Side-chain swaps in a nanobody against ribosomal protein uS11c

The surface this nanobody covers is made mostly of beta strands, with short stretches of adjoining loop. It belongs to the small ribosomal subunit protein uS11c of Gnetum parvifolium. All structures and binding effects described here come from computation, not measurement.

Target sequence: MALTKPKKIPRYRRNKPEIRKVDKGIIHIRASFNNTIITVTNVLGCVISWSSAGACGFKGPKKGSAFAAQKATENVIRMVVINRATVLITGCGKGRDAALRVIHQNYIPIHAVLDVTPTPHNGCRPPVKRRI

Starting nanobody: EVQLVESGGGVVQPGGSLRLSCAASGFTISDYDTYWYRQAAGIERELIAAISSFGNTGYVDSVKGRFTISRDNSENTMYLQMNSLRAEDTGLYYCARLLNPDALYPPGENSYSWGQGTLVTVSS

Co-folded model of the target and the binder:
């Protein structure tokens, strides 16, 4: 979080979301233990919408909570219509599953999921075997 | 100046193998998440494989078991080993780096740095 200050979003400032349409997009879920950041880009990496636990007003340890991730994900997907989504997951924080659940519950069509979480991506291959 | 240069593309028969390289300069490749994309004629680029800064890998279903992403940190190079190639694997292959995973970009900003691409043709 070295490059930007947290945004202050008064609850009265959001009138109507500016809906962006994208045919094929990437939903980036970055779920650390201390935060969840959700970013939607097109396939070329151009940012369409983003939110985070901090942008939703959560502070301190609550930024890593499942509820904060749920709110961040809801805020992002409210602002987009995606015909086909690829989900890219980084991190093992509590927000990971919460973000995925929100995406599923909002009927976003998922074409593919790539999980590059620092633990084994399968989750069923203990102990972690170094391939190289 | 950040640069990514793909190489290793060529013409190969179905069932064949190729290894693509993505040489990085201007940054340490192991500090970033990096990706392979491909683009068939008339189709938008698609993400096919990713390797995290910690070395964890992920793949789309269409390439799982056939393609392996890897990295050699001493050479500052990412690789894509492609086995059991099929005609539908034909396309331009790009490597990409996320510019700053912790930065928040306004809408319309590009979050990736891209290579120029290397062509893979799978034909009998």
């Amino acid at each position: 979080m070295a490059l930007t200050k947290p945004k202050k979003i008064p609850r009265y400032r959001r009138n109507k979301p500016e809906i962006r349409k994208v045919d094929k997009g990437i939903i980036h879920i970055r779920a650390s233990f201390n935060n969840t950041i959700i970013t939607v880009t097109n396939v070329l990496g151009c940012v369409i919408s983003w939110s985070s636990a901090g942008a939703c007003g959560f502070k301190g340890p609550k930024k890593g909570s499942a509820f904060a991730a749920q709110k961040a994900t809801e805020n992002v997907i409210r602002m987009v219509v995606i015909n086909r989504a690829t989900v890219l997951i980084t991190g093992c924080g509590k927000g990971r599953d919460a973000a995925l659940r929100v995406i599923h519950q909002n009927y976003i069509p998922i074409h593919a999921v790539l999980d590059v979480t620092p633990t084994p991506h399968n989750g069923c291959r203990p102990p972690v075997k170094r391939r190289i | 100046e950040v640069q990514l240069v793909e190489s290793g593309g060529g013409v190969v028969q179905p069932g064949g193998s190729l290894r693509l390289s993505c040489a990085a300069s201007g940054f340490t490749i192991s500090d970033y998440d990096t990706y392979w994309y491909r683009q068939a004629a008339g189709i938008e680029r698609e993400l096919i494989a990713a390797i995290s800064s910690f070395g964890n890998t992920g793949y789309v279903d269409s390439v799982k078991g056939r393609f392996t992403i890897s990295r050699d940190n001493s050479e500052n190079t990412m690789y894509l080993q492609m086995n059991s190639l099929r005609a539908e694997d034909t396309g331009l292959y790009y490597c990409a780096r996320l510019l700053n995973p912790d930065a928040l970009y306004p809408p319309g900003e590009n979050s990736y740095s891209w290579g120029q691409g290397t062509l893979v043709t799978v034909s009998s």

Residues are numbered sequentially along each chain, not by an antibody scheme. Target residues are always identified as such, and all others belong to the binder, either to its binding loops (CDR1 to CDR3) or to its framework. Each trial is built on, and compared with, the best design so far.

1. Variant D33W/G58A shows a large loss in predicted affinity. Before the swaps, Asp33 in CDR1 forms a salt bridge with target Arg30, and Gly58 in CDR2 grazes target Leu114, Asp115 and Val116. The variant cannot be placed reliably on the target. Tryptophan removes the charge that pairs with arginine, while alanine adds a methyl group where room may be scarce. Either could be responsible, and neither is kept.

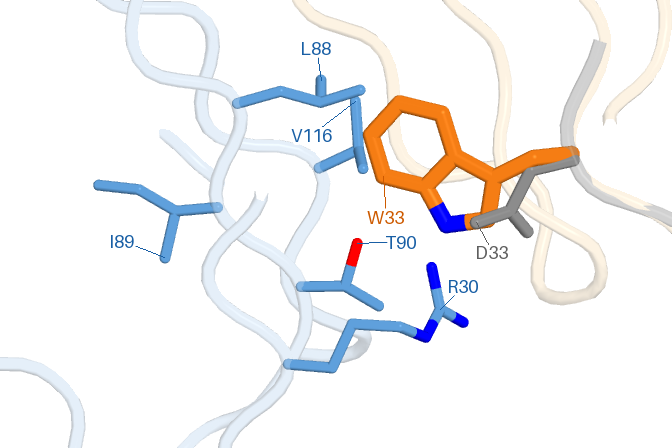
D33W laid onto the earlier pose near target Arg30 and Leu88, with the old side chain gray, the new one orange and target residues blue. The close-ups each come from a single predicted structure, whose polar contacts are dashed; only those that persist from model to model count as bonds in the text.

2. The S52T/P107S variant, modelled with the target, is seemingly a much weaker binder. Ser52 in CDR2 originally rests against target Val116, and Pro107 in CDR3 against target Ile48, but no dependable binding arrangement emerges afterward. Threonine's extra methyl may crowd its site, or losing proline's ring may loosen CDR3. The starting design stands.

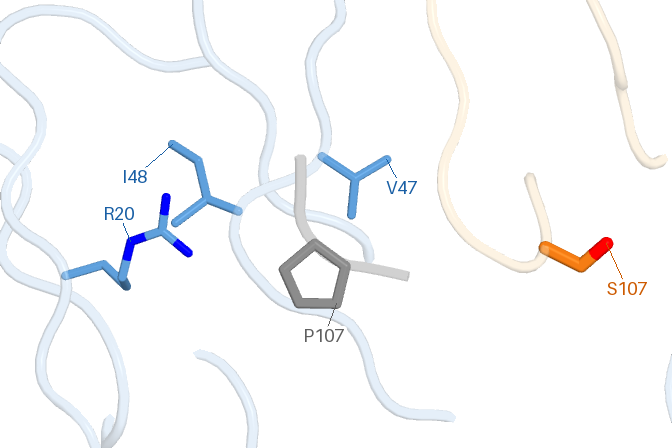
P107S laid onto the earlier pose beside target Arg20, Val47 and Ile48.

3. With F54E, predicted binding goes up. Neither phenylalanine nor glutamate at this CDR2 position keeps a steady hold on the target, so the contacts do not explain the gain. A charged group may simply suit a site outside the interface better than an aromatic ring does. Glu54 is carried forward.

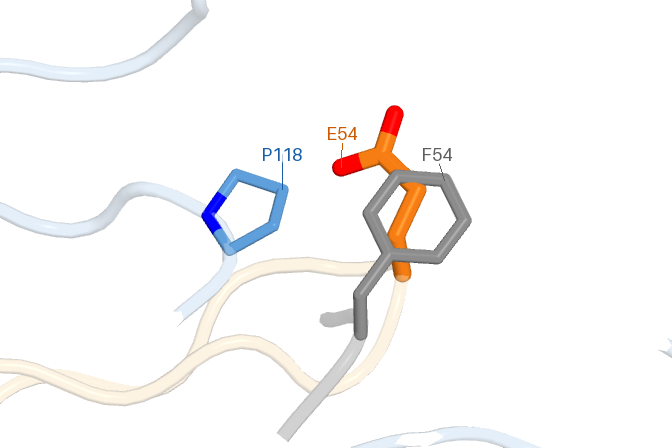
F54E, shown with target Pro118.

4. For Y35V/P101Q, the direction of predicted binding is sharply downward. Tyr35 in CDR1 initially lies against target Leu88, while Pro101 in CDR3 only brushes target Arg30. The variant has no trustworthy placement. Valine may be too short to reach the leucine, and glutamine gives up proline's restraint on the loop, but the two effects cannot be separated. Both swaps are dropped.

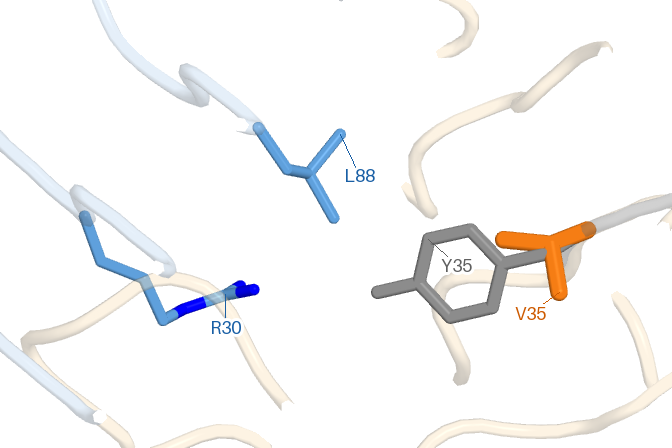
Y35V laid onto the earlier pose near target Arg30 and Leu88.

5. Variant L104P/P106Y brings a gain in computed affinity. In CDR3, Pro104 sits against target Trp50 as Leu104 does, and Tyr106 skims target Val47 as lightly as Pro106. These unchanged contacts offer no explanation. Proline rings often stack well on tryptophan, and relocating a proline could favor the loop's bound shape, though neither swap is tested alone. Both join the best design so far.

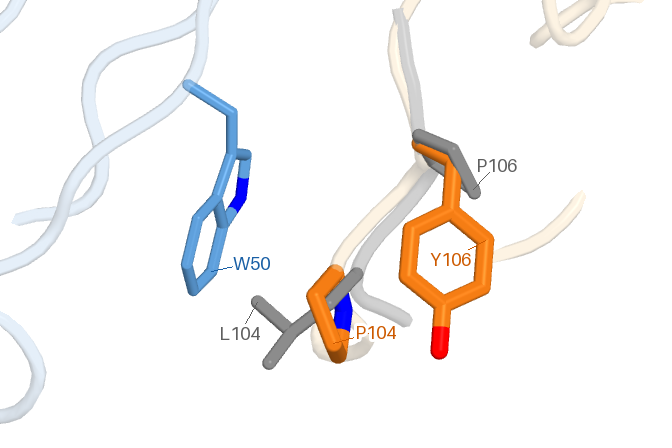
L104P/P106Y, shown with target Trp50.

6. Modelled in the complex, the N56G variant seems little different as a binder. Asn56 in CDR2 leans on target Pro118, whereas glycine only grazes target Val116, Thr117 and Pro118. Its neighbors appear to compensate: Ser52 settles against target Val116 and hydrogen-bonds to its backbone, and Glu54 meets target Pro118. Asn56 is retained.

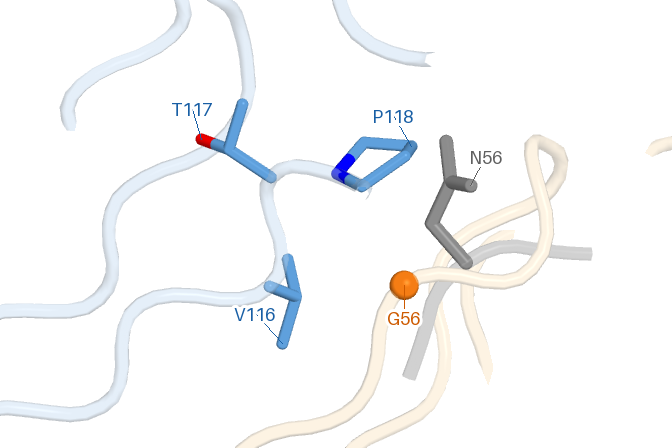
N56G beside target Val116, Thr117 and Pro118.

7. With D33E, predicted binding falls steeply. Asp33 makes the salt bridge to target Arg30, and the glutamate variant finds no reliable fit despite carrying the same charge. Since the only difference is one methylene group, this CDR1 site probably depends on the carboxylate's exact reach. Such a tight fit would also be consistent with the tryptophan result in trial 1. Asp33 stays.

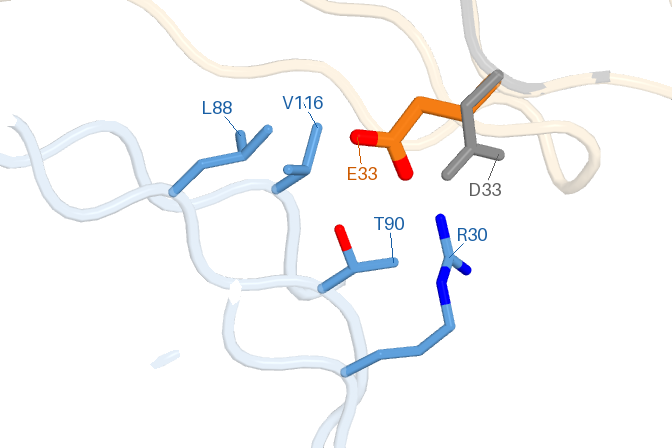
D33E laid onto the earlier pose near target Arg30, Leu88, Thr90 and Val116.

8. For T57R/Y112S, computed binding heads strongly downward. Beforehand, Thr57 in CDR2 lightly touches target Asp115 and Val116, and Tyr112 in CDR3 covers target His28 and Gly45. The variant's position on the target is too uncertain to assign contacts. Serine gives up a broad aromatic surface, and arginine may be hard to accommodate even near an aspartate. Either might account for the loss, and both are discarded.

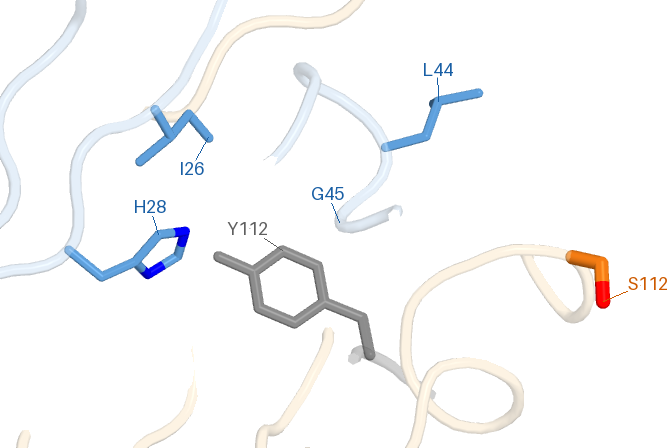
Y112S laid onto the earlier pose near target Ile26, His28, Leu44 and Gly45.

9. Variant E109M/S111R yields a predicted gain in affinity. Both CDR3 positions keep their backbone-to-backbone hydrogen bonds, 109 with target Val47 and 111 with target Gly45. Serine's additional bond to that glycine disappears, but Arg111 stretches across target His28, Thr39, Thr41 and Gly45 and hydrogen-bonds to target Thr39. Tyr105 also comes to rest on target Trp50. Broader coverage of the strands plausibly helps, although the credit belongs to the pair. Both swaps are carried forward.

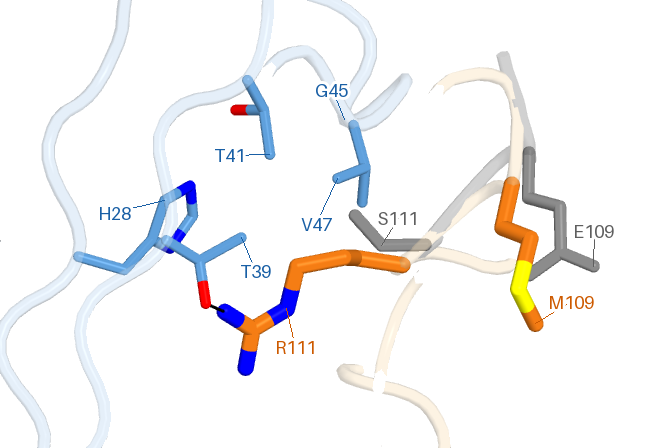
E109M/S111R with target His28, Thr39, Thr41, Gly45 and Val47.

10. The modelled N110L variant appears to bind about as well as the best design so far. Asn110 in CDR3 makes only glancing contact with target Gly45, and leucine fits more closely against it. Glycine has no side chain to bury, which may be why the closer contact adds so little. Asn110 remains.

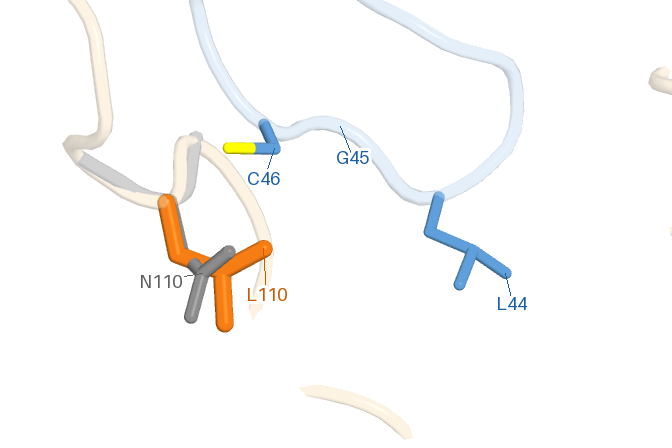
N110L beside target Leu44, Gly45 and Cys46.

11. With R111I, expected binding rises. Ile111 preserves the backbone bond to target Gly45 and the packing against target Thr41 and Gly45, but gives up arginine's contacts with target His28 and Thr39. Nearby, Tyr105 now reaches target Thr39 and Met109 lies on target Val47, while Pro107 eases off target Arg20 and Ile48, and Tyr112 off target His28. A compact hydrophobic side chain that favors extended backbone may suit this strand, and it avoids the cost of partly burying a charge. Ile111 is kept.

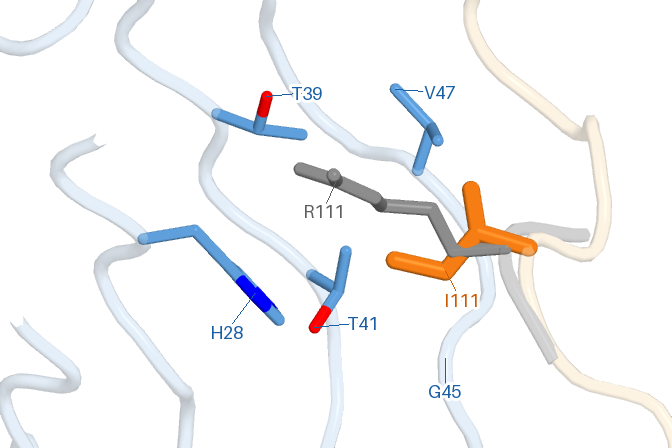
R111I among target His28, Thr39, Thr41, Gly45 and Val47.

12. For N56G, now made with the revised CDR3, predicted binding stays about level. Asn56 rests on target Thr117 and Pro118, and glycine again just skirts that stretch. Ser52 gains contact with target Val116, and Glu54 with target Pro118. The echo of trial 6 suggests that CDR2 has more than one comparable way to cover this patch. The swap is not adopted.

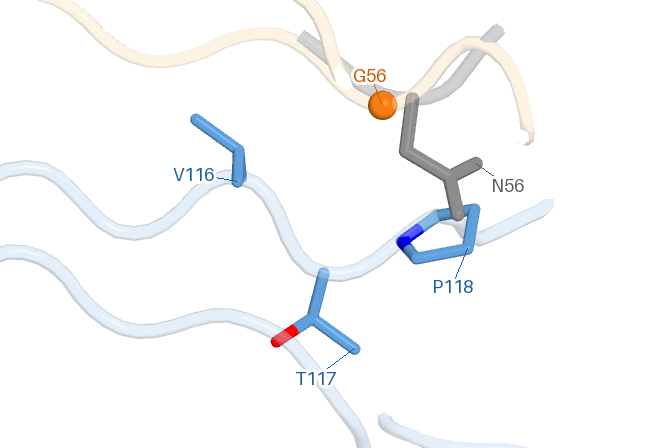
N56G, shown with target Val116, Thr117 and Pro118.

13. Variant Y105M shows essentially no change in computed affinity. Tyr105 in CDR3 spans target Thr39, Val47 and Trp50, and methionine keeps the latter two contacts. A long, flexible hydrophobic chain can apparently stand in for the ring, which suggests that the valine and tryptophan matter more here than the threonine. Tyr105 stays.

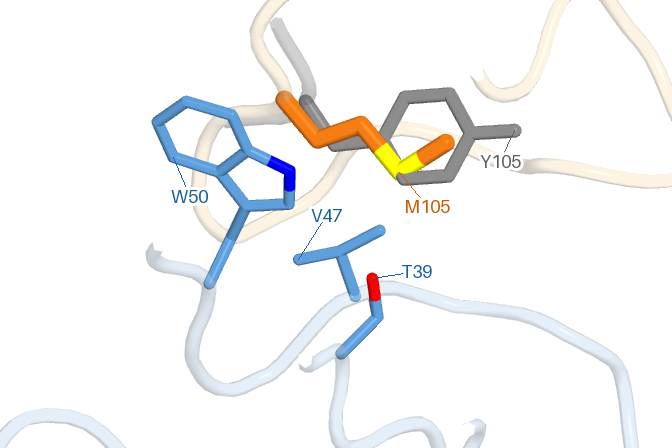
Y105M beside target Thr39, Val47 and Trp50.

14. The L98Y/P107E variant, modelled in the complex, looks to be a far weaker binder. Leu98 scarcely reaches target Arg30, whereas Tyr98 presses on target His28 and Arg30. Glu107 replaces proline's faint contacts with target Arg20, Val47 and Ile48 by packing against that arginine and forming a salt bridge. These added CDR3 contacts do not explain the loss. Tyrosine might disturb the pairing of Asp33 with target Arg30, or the loop might need proline's rigidity, as is also possible in trial 2. Neither swap is retained.

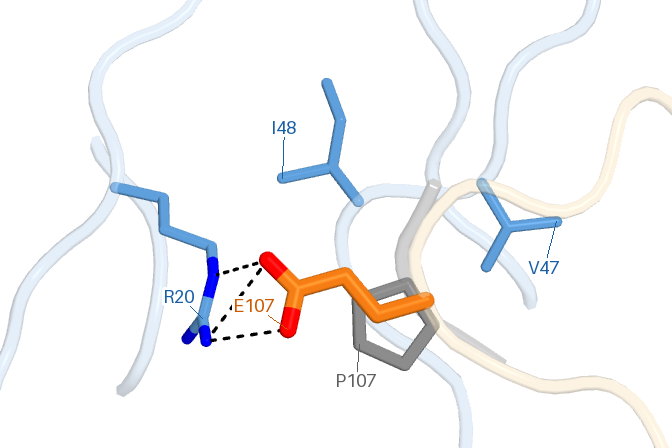
P107E with target Arg20, Val47 and Ile48.

15. With Y105V/Y112T, predicted binding goes down. Val105 still meets target Val47 and Trp50 but misses target Thr39, and Thr112 merely brushes target Leu44 and Gly45, where tyrosine rests on the glycine. Ile111 takes over from Met109 in packing against target Val47. Shortening both aromatic residues probably thins the interface. Position 112 is a suspect, since it also changes in trial 8, but neither trial isolates it. Both tyrosines remain.

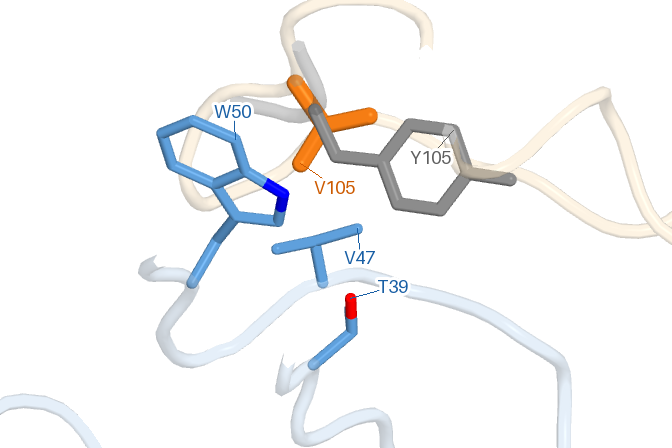
Y105V beside target Thr39, Val47 and Trp50.

16. For Y106V/M109I, the computed direction of binding is downward. Val106 stays at the fringe, grazing target Trp50 as well as target Val47. Ile109 holds the backbone bond to target Val47 but loses methionine's packing against it. Asn110 gains a hydrogen bond to the backbone of target Leu44 and contact with target Gly45, apparently too little to compensate. Either swap could contribute, and both are set aside.

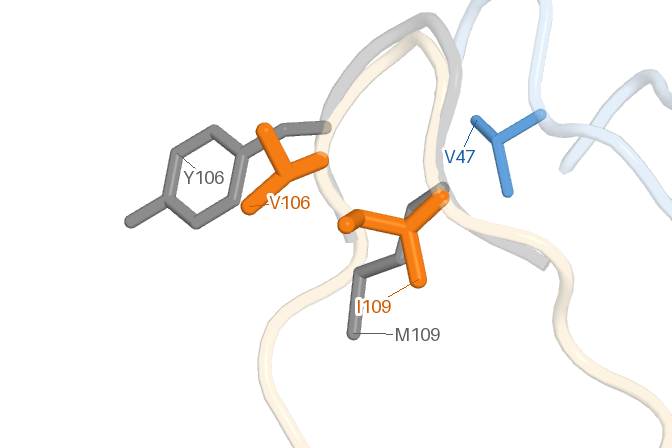
Y106V/M109I, shown with target Val47.

17. Variant M109I, on its own, gives a large loss in predicted affinity. Met109 both lies against target Val47 and pairs with its backbone, whereas Ile109 here has no lasting contact with the target. Branching close to the backbone may fit poorly at a site that accepts glutamate and methionine. The bond survives beside Val106 in trial 16, however, and that loss is milder, so isoleucine's cost seems to depend on the surrounding loop. Met109 is retained.

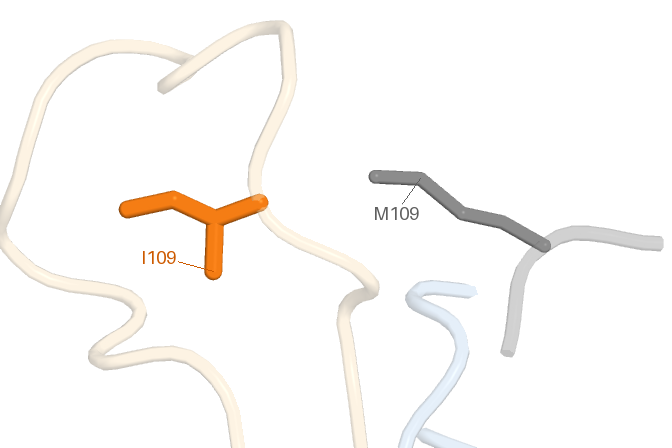
M109I with the old binder laid onto the new pose, where no target residue is close enough to be drawn.

The best design overall comes from trial 11 and differs from the start by F54E/L104P/P106Y/E109M/S111I. It ranks far above the starting nanobody in predicted binding, and its interface is modelled with confidence.

Final nanobody: EVQLVESGGGVVQPGGSLRLSCAASGFTISDYDTYWYRQAAGIERELIAAISSEGNTGYVDSVKGRFTISRDNSENTMYLQMNSLRAEDTGLYYCARLLNPDAPYYPGMNIYSWGQGTLVTVSS

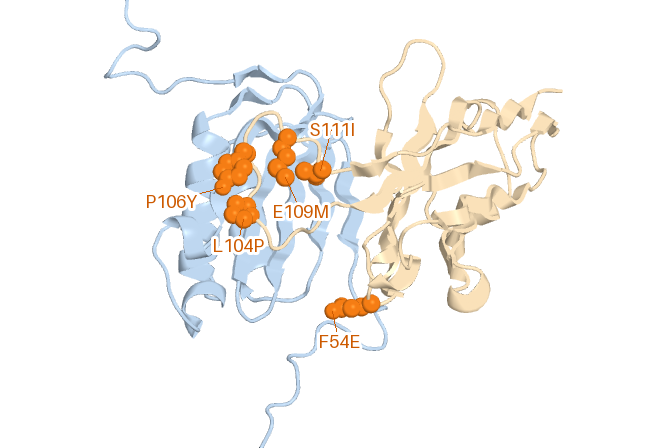
The whole final complex, with the target pale blue, the binder pale orange and the side chains that differ from the start as orange spheres.

The predictions favor a binder whose CDR3 pairs with the target's backbone and covers the neighboring strands with hydrophobic side chains. Gly108 and Met109 hydrogen-bond to target Val47, and Ile111 to target Gly45. Methionine is preferred over isoleucine at 109, and isoleucine over arginine at 111. Position 105 accepts tyrosine or methionine against target Val47 and Trp50, and Pro104 with Tyr106 is favored as a pair.

Elsewhere, the favored design keeps the short acid Asp33 opposite target Arg30, and Tyr35 against target Leu88. Framework residues, untested here, extend the interface: Tyr37 meets target Ile26, Leu47 and Val60 meet target Leu114, and Glu44, Arg45 and Trp114 lie along target Val43 and Leu44. In CDR2, glutamate is preferred to phenylalanine at 54, while 56 tolerates asparagine or glycine.

The clearest changes to avoid are lengthening Asp33 and placing isoleucine at 109. Paired swaps also counsel caution, with less certainty, about shrinking Tyr35 or Tyr112, replacing Pro107, or adding bulk near target Arg30. Extra contacts alone, even a salt bridge, do not ensure stronger predicted binding to this surface.